Biochemist: The target is a PadR family transcriptional regulator from Evtepia sp., possibly just one domain of it, and the binder is a 66-residue minibinder.

Target: MKKDAPVPTAARKKKKASPSRFQVSMKKATTEMLTLFLLRQKPMYTYEMIQSIEQLSGGVISFHNLYLATYRLQDDKYIQEAYQELSEDNRTRIYFSITPEGSQYLDQLIQEYRTFTQTIEDIFQREPIDLGETPPLLTTPPE

Starting binder: QSLKYRQSLLLSEIAGEEAEEKGMDPADALEPHLTPEFIRDLAEYFGVTDEQARATADQYLREQRQ

Modelled complex:
């Protein structure tokens, strides 16, 4: 009776789609937090961080703009150059590490993220919401 | 020093790291990163227009390919 296996053809077509505005905003909002999280684990260079995020997310998150994020975080002193390594082509590979200020900033970002997402989930859990004729009174100060 | 110079340094780092990891020419490694989204991010950070940021990136690619 059931024999309609979805064909992979639709999945292949979708991998060429431009990201939605929502996806763009979510990547921007999480780039610094994920970068700081990785650098709190160990020193890493930027391409290594890009690869790590892709692997950890199972390919769901792909950050091709981490180079600007590392540049920005370094400007703000949340990360610093830890050491350099010469490649086979005699190019310098720069490893970054998180600073104490960066680690505090990461804790703040994680807390803000958790609060924000929980607040949104709490709104969704109120469905259905009565937005009918009279809005609820949110504050009526006593005396 | 100049906003153009600072942008070029960032582009050079991307080009170099990507080329090393992928075994390809630096300009060819950099060019896929120059999406409209990335150009917007560069423009915002460096305080220039999208057109200026694109022009600087295109000039960088030209110079690397000479």
């Amino acid at each position: 009776m059931k024999k309609d296996a979805p064909v992979p053809t639709a999945a292949r077509k979708k991998k060429k789609a431009s990201p939605s505005r929502f996806q763009v905003s979510m990547k921007k909002a999480t780039t610094e937090m994920l970068t700081l999280f990785l650098l709190r684990q160990k020193p890493m260079y930027t391409y290594e961080m890009i690869q790590s995020i892709e692997q950890l997310s199972g390919g769901v998150i792909s950050f091709h703009n981490l180079y600007l994020a590392t540049y920005r975080l370094q400007d703000d002193k949340y990360i610093q150059e830890a050491y350099q390594e010469l490649s086979e082509d005699n190019r310098t590979r720069i490893y970054f590490s998180i600073t104490p200020e960066g680690s505090q900033y990461l804790d703040q970002l994680i807390q803000e993220y958790r609060t924000f997402t929980q607040t949104i989930e709490d709104i969704f859990q109120r469905e259905p919401i009565d937005l009918g004729e009279t809005p609820p009174l949110l504050t009526t100060p006593p005396e | 020093q100049s906003l153009k110079y600072r942008q070029s340094l960032l582009l050079s780092e991307i080009a170099g790291e990507e080329a090393e990891e992928k075994g390809m020419d630096p300009a060819d490694a950099l060019e896929p990163h120059l999406t409209p989204e990335f150009i917007r991010d560069l423009a915002e950070y460096f305080g220039v227009t999208d057109e200026q940021a694109r022009a600087t990136a295109d000039q960088y690619l030209r110079e690397q390919r000479q």

Where do they meet?

Structural biologist: The binder's first and third helices lie against a helical patch of the target containing Tyr67, Leu68, Tyr71 and Asp75. The first also reaches the target's Tyr45 and Tyr47, and Ser87 and Arg93 on its strands. Every structure and binding effect here, however plausible, is computed rather than measured.

Biochemist: What does G16D do in the first helix?

Structural biologist: It is predicted to be beneficial, and this candidate becomes the current lead. Like the glycine, Asp16 only grazes the target's Arg91, while the binder's His33 and Phe46 lose contacts. Opposite charges may help, but the contacts don't explain the gain.

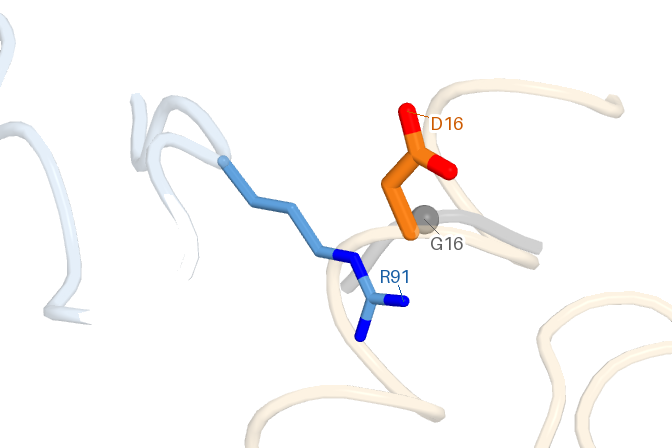
G16D beside the target's Arg91, with the old side chain gray, the new one orange and target residues blue. These views use one predicted model apiece and draw its polar contacts as dashes; some don't hold up in repeat predictions, and the text doesn't count them.

Biochemist: And E21H, further along that helix?

Structural biologist: Computed binding goes down. The binder's Glu21 lies against the target's Tyr45 and Tyr47, hydrogen-bonding to Tyr45 and forming a salt bridge with Arg93. Histidine keeps only the Tyr47 contact, so the lost polar links probably account for the drop.

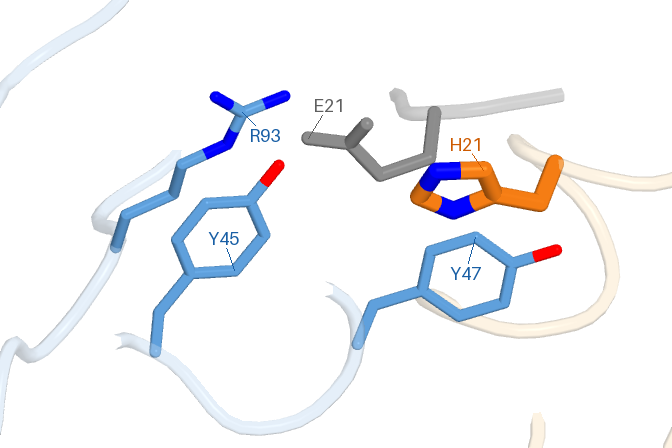
E21H with the target's Tyr45, Tyr47 and Arg93.

Biochemist: What about E21I?

Structural biologist: That gives a large predicted loss, and the binder can't be placed reliably. Isoleucine's side chain offers neither a hydrogen bond to the target's Tyr45 nor a charge for Arg93, which suggests that hydrophobic bulk is not enough here.

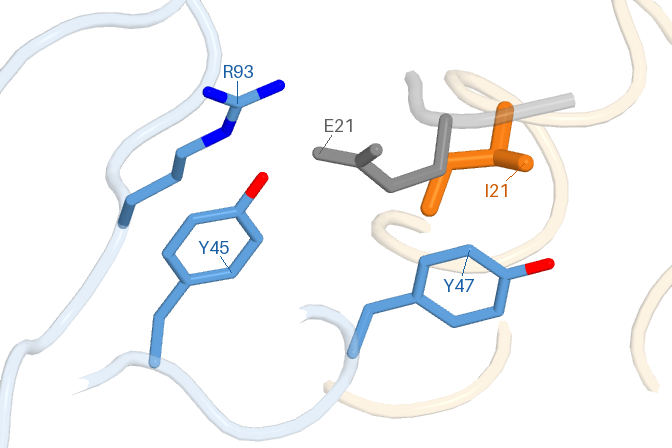
E21I with the target's Tyr45, Tyr47 and Arg93.

Biochemist: How does E13Q fare, also in the first helix?

Structural biologist: It is predicted to be helpful and joins G16D in the current lead. Gln13 keeps the glutamate's hydrogen bond to the target's Tyr71, adds one to Thr46, and nestles against Tyr67 and Ile94. The binder's Asp16 and Glu17 also gain hydrogen bonds to the target backbone, at Thr92 and Ile94 respectively. A neutral amide, able to donate as well as accept hydrogen bonds, probably suits this partly hydrophobic spot better than a charge.

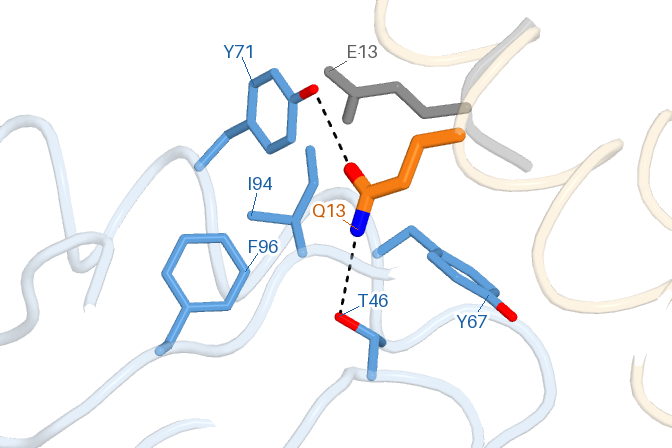
E13Q among the target's Thr46, Tyr67, Tyr71, Ile94 and Phe96.

Biochemist: What happens with H33T+F38E, in the second and third helices?

Structural biologist: Computed binding falls sharply, with no trustworthy arrangement for the complex. In the current lead, His33 hydrogen-bonds to the target's Asn65 and the backbone of His64, while Phe38 rests against Asn65. Threonine may be too short, or glutamate a poor substitute for a ring; their effects can't be separated.

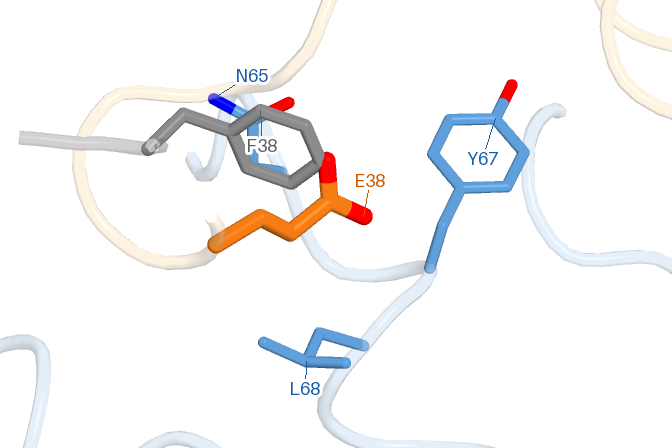
F38E, laid onto the earlier design's pose, near the target's Asn65, Tyr67 and Leu68.

Biochemist: And Q13P+E17V?

Structural biologist: The pair is predicted to be strongly deleterious, and the binder's position is uncertain. Its Glu17 normally lies against the target's Tyr45, Tyr67 and Arg93 and hydrogen-bonds to the backbone of Thr46, Tyr47 and Ile94. Valine's side chain cannot make those bonds, while proline removes the amide of Gln13 and may distort the helix. Either could be responsible.

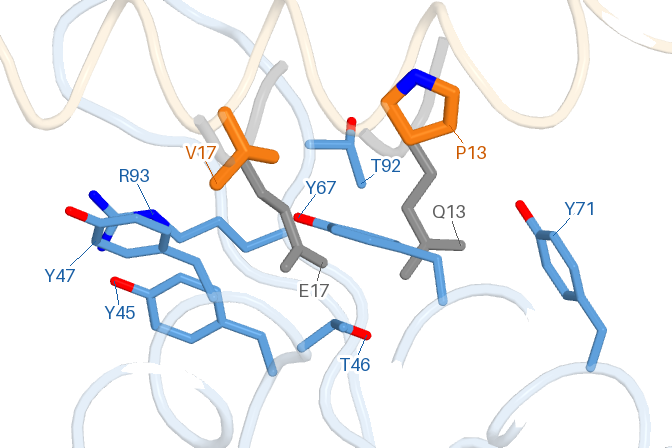
Q13P+E17V near the target's Tyr45, Thr46, Tyr47, Tyr67, Tyr71 and Arg93.

Biochemist: What does E17D+D41E give?

Structural biologist: A predicted loss. Asp17 touches and hydrogen-bonds to the target's Tyr67 but gives up the backbone bonds. In the binder's third helix, residue 41 only skims the target's Leu68 and Arg72 before and after. That points to the shorter reach of aspartate, although neither swap is tested alone.

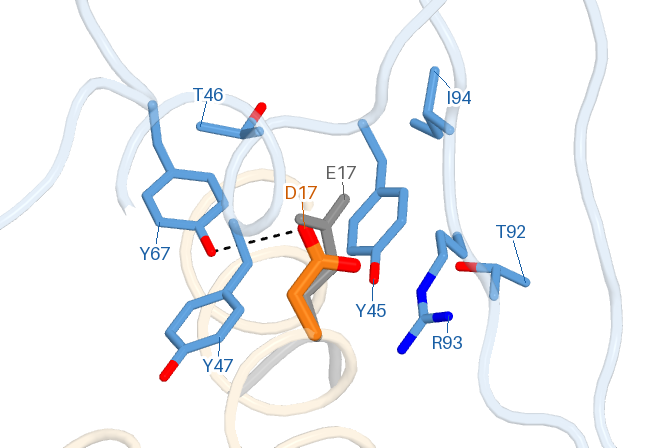
E17D with the target's Tyr45, Thr46, Tyr47, Tyr67, Arg93 and Ile94.

Biochemist: And E17D+Y45E?

Structural biologist: This candidate is predicted to be very harmful. Asp17 bonds to the target's Tyr67, Arg93 and Tyr47 backbone, but misses Thr46 and Ile94. The binder's Tyr45, in the third helix, spreads over the target's Leu68, Tyr71, Arg72 and Asp75 and hydrogen-bonds to Asp75. Glutamate there forms a salt bridge with Arg72 but puts a negative charge near Asp75. The new ion pairs apparently don't repay what is lost.

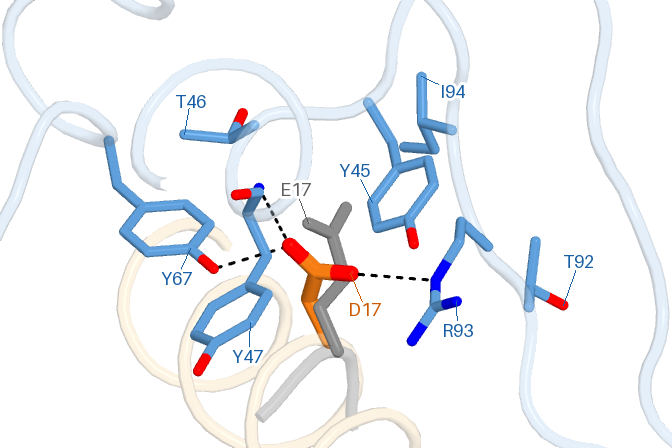
E17D near the target's Thr46, Tyr47, Tyr67, Arg93 and Ile94.

Biochemist: How about D16Y+F38Q?

Structural biologist: The predicted loss is large, and no dependable binding geometry emerges. The current lead's Asp16 sits against the target's Arg91 and bonds to the Thr92 backbone, where tyrosine may be too bulky. Glutamine meanwhile removes the binder's ring beside the target's Asn65. The blame can't be assigned to either alone.

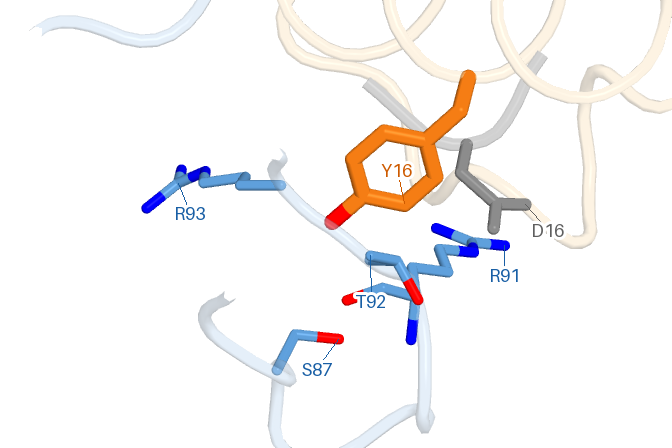
D16Y, laid onto the earlier design's pose, near the target's Ser87, Arg91, Thr92 and Arg93.

Biochemist: What comes of K22G+Y45E?

Structural biologist: Computed binding goes down steeply. Glycine gives up the contact that the binder's Lys22 makes with the target's Tyr47 and may loosen the first helix. Glu45 pairs with the target's Arg72 but loses the tyrosine's bond to Asp75. Both candidates with Y45E do badly, hinting that the ring matters, though each carries another swap.

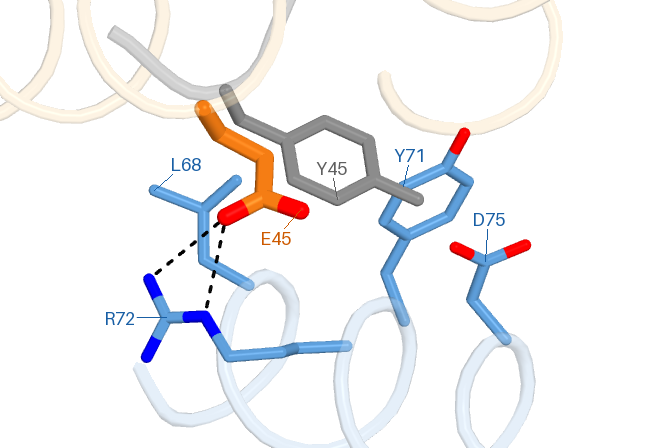
Y45E against the target's Leu68, Tyr71, Arg72 and Asp75.

Biochemist: And L10F+Q13P, both in the first helix?

Structural biologist: They are predicted to be strongly deleterious. Leu10 rests on the target's Tyr67 and Tyr71, whereas Phe10 contacts Leu68 and Tyr71. Pro13 merely brushes Tyr71, losing the glutamine's hydrogen bonds, and the binder's links to the target backbone at Thr92 and Ile94 disappear. Proline is the likelier cause, but a contribution from phenylalanine isn't excluded.

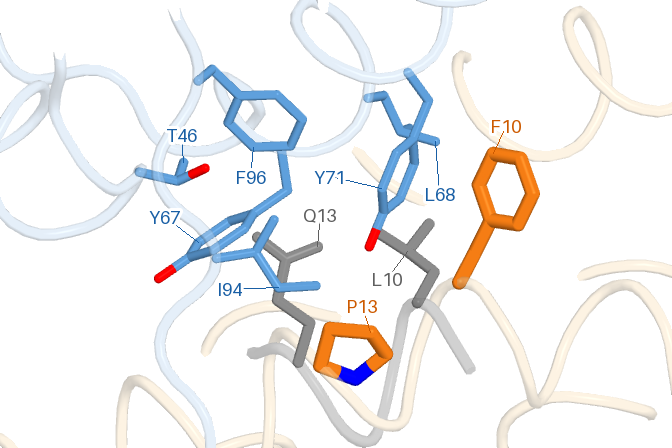
L10F+Q13P among the target's Thr46, Tyr67, Leu68, Tyr71 and Ile94.

Biochemist: What does Y45F do on its own?

Structural biologist: It is predicted to be neutral, so the current lead stays. Phenylalanine still covers the target's Leu68, Tyr71 and Arg72. The hydrogen bond to Asp75 goes, while the binder's Arg6 gains a salt bridge to that residue. The ring seems to matter more than its hydroxyl.

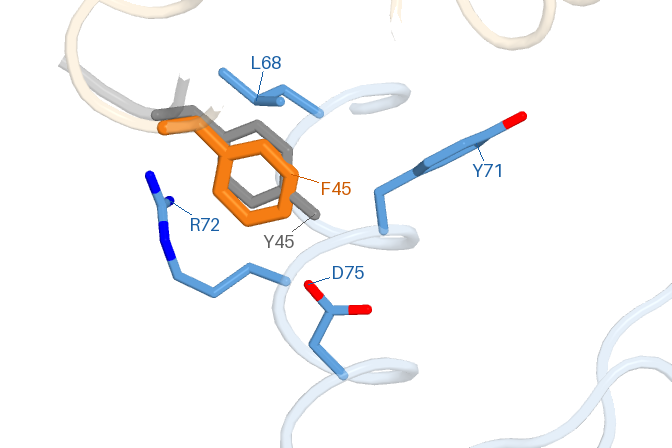
Y45F against the target's Leu68, Tyr71, Arg72 and Asp75.

Biochemist: And L42R, in the same helix?

Structural biologist: Computed binding holds about level, and the swap isn't kept. Leucine and arginine both make only glancing contact with the target's Leu68, which may explain the tolerance. The binder's Asp41 gains a contact with Leu68 and a salt bridge to Arg72, with no net predicted benefit.

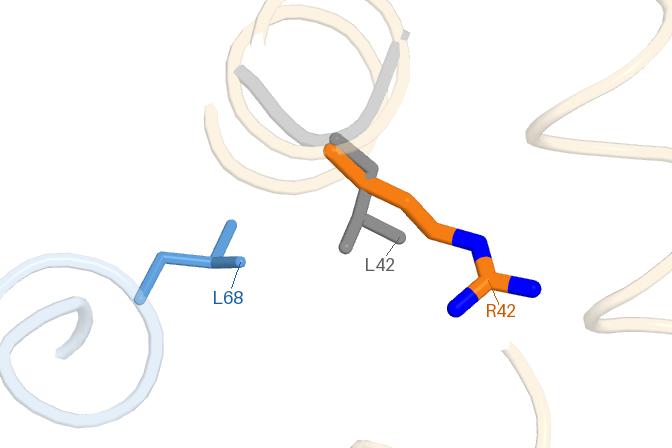
L42R beside the target's Leu68.

Biochemist: What about E17D+E18D?

Structural biologist: That brings a large predicted loss. Asp17 keeps only a contact with the target's Tyr67. The binder's Glu18 lies against the target's Tyr47 and Tyr67, hydrogen-bonding to the latter, but Asp18 hardly reaches Tyr47. The binder's Gln13 loses much of its hold too. Since the charges are unchanged, length probably matters, as may aspartate's weaker preference for helices.

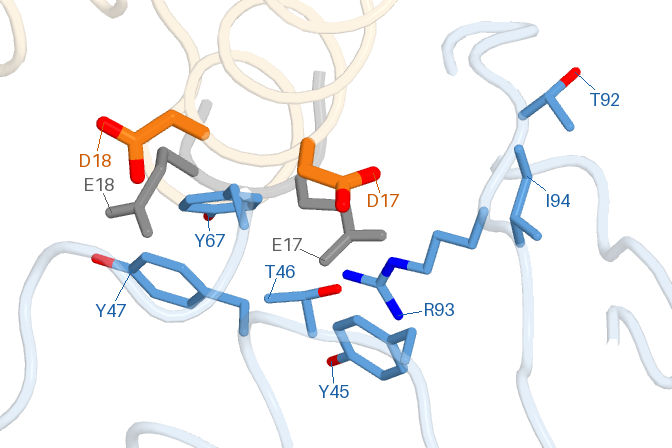
E17D+E18D near the target's Tyr45, Thr46, Tyr47, Tyr67, Arg93 and Ile94.

Biochemist: How does A19G+E21H do?

Structural biologist: It is a predicted gain, and both swaps enter the current lead. The binder's Ala19 touches the target's Arg91 and bonds to it through its backbone, while Gly19 scarcely meets it. His21 now keeps the contacts with the target's Tyr45 and Tyr47, including the Tyr45 hydrogen bond. Its salt bridge is gone, but the binder's Glu20 switches from the target's Arg91 to Arg93. Glycine may allow that rearrangement. However, the earlier E21H candidate also lacked Gln13, so neither swap can take sole credit.

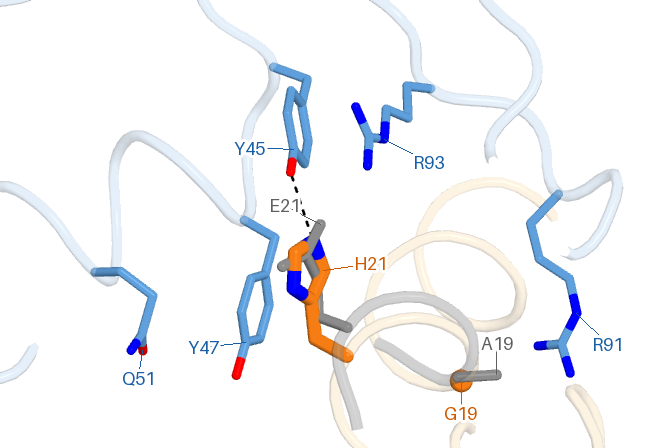
A19G+E21H with the target's Tyr45, Tyr47, Gln51, Arg91 and Arg93.

Biochemist: And G19Q?

Structural biologist: It is predicted to be very harmful. Glutamine, like glycine, has little contact with the target's Arg91, yet the binder's Gln13, Asp16 and Glu17 lose hydrogen bonds to the target's Thr46, Thr92 and Ile94, respectively. The effect looks indirect: a side chain larger than glycine's or alanine's may shift how the helix sits.

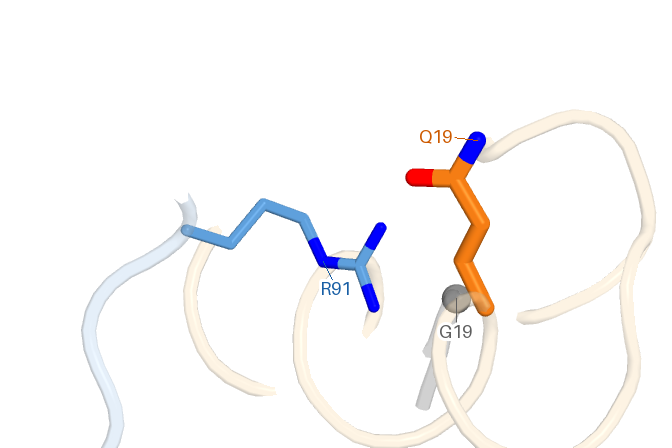
G19Q beside the target's Arg91.

Biochemist: What does E17H do?

Structural biologist: Computed binding drops a long way. Histidine only leans on the target's Tyr47, with none of glutamate's backbone bonds, and the binder's Gln13 and Asp16 lose hydrogen bonds as well. This lone swap suggests that Glu17 anchors its neighbours, consistent with the aspartate and valine candidates.

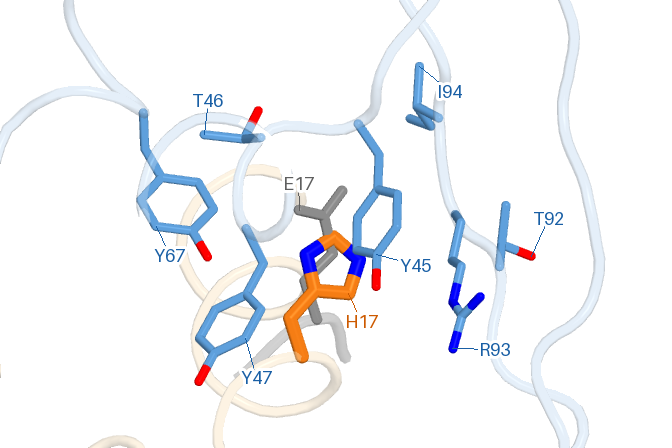
E17H near the target's Tyr45, Thr46, Tyr47, Tyr67, Arg93 and Ile94.

Biochemist: And D25E, in the loop after the first helix?

Structural biologist: It is predicted to be harmless but no improvement, so it isn't adopted. Both acids sit at the fringe of the target's Arg91, where extra length seems to add little. The binder's Leu42 loses its contact with the target's Leu68, at no evident cost.

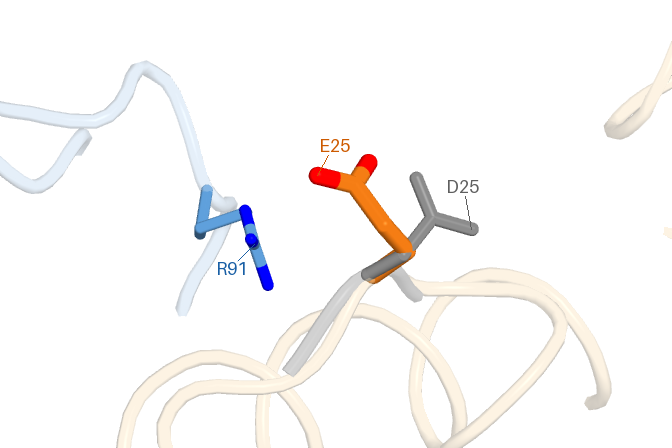
D25E beside the target's Arg91.

Biochemist: Which design comes out best overall?

Structural biologist: The one carrying E13Q+G16D+A19G+E21H. Its predicted binding is far better than the starting binder's, and its interface is modelled with confidence.

Final binder: QSLKYRQSLLLSQIADEEGEHKGMDPADALEPHLTPEFIRDLAEYFGVTDEQARATADQYLREQRQ

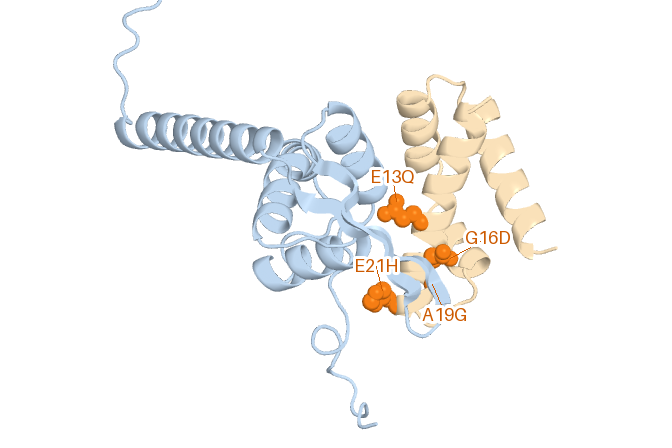
The whole final complex, with the target pale blue, the binder pale orange and the side chains that differ from the start as orange spheres.

Biochemist: So what does this target want from a binder?

Structural biologist: The predictions favor a first helix with precisely placed polar side chains. Glu17 appears central, long enough to reach the target backbone at Thr46, Tyr47 and Ile94. Beside it, the binder does best with a neutral Gln13 bonding to the target's Thr46 and Tyr71, Asp16 at Thr92, Glu18 at Tyr67 and Glu20 at Arg93. Binder position 21 suits a polar group that can bond to the target's Tyr45, with histidine favored only in the design that also has Gly19 and Gln13.

The nonpolar contacts come from the binder's Leu10, Ile14, Phe38 and an aromatic ring at 45, which together cover the target's Tyr67, Leu68 and Tyr71. Binder positions 25 and 42 tolerate the swaps tried.

The predictions disfavor histidine at binder position 17, glutamine at 19 and isoleucine at 21. With less certainty, because these come in pairs of swaps, they also argue against proline at 13, tyrosine at 16, shorter side chains at 17 and 18, and trading the rings at 38 and 45 for glutamate or, at 38, glutamine.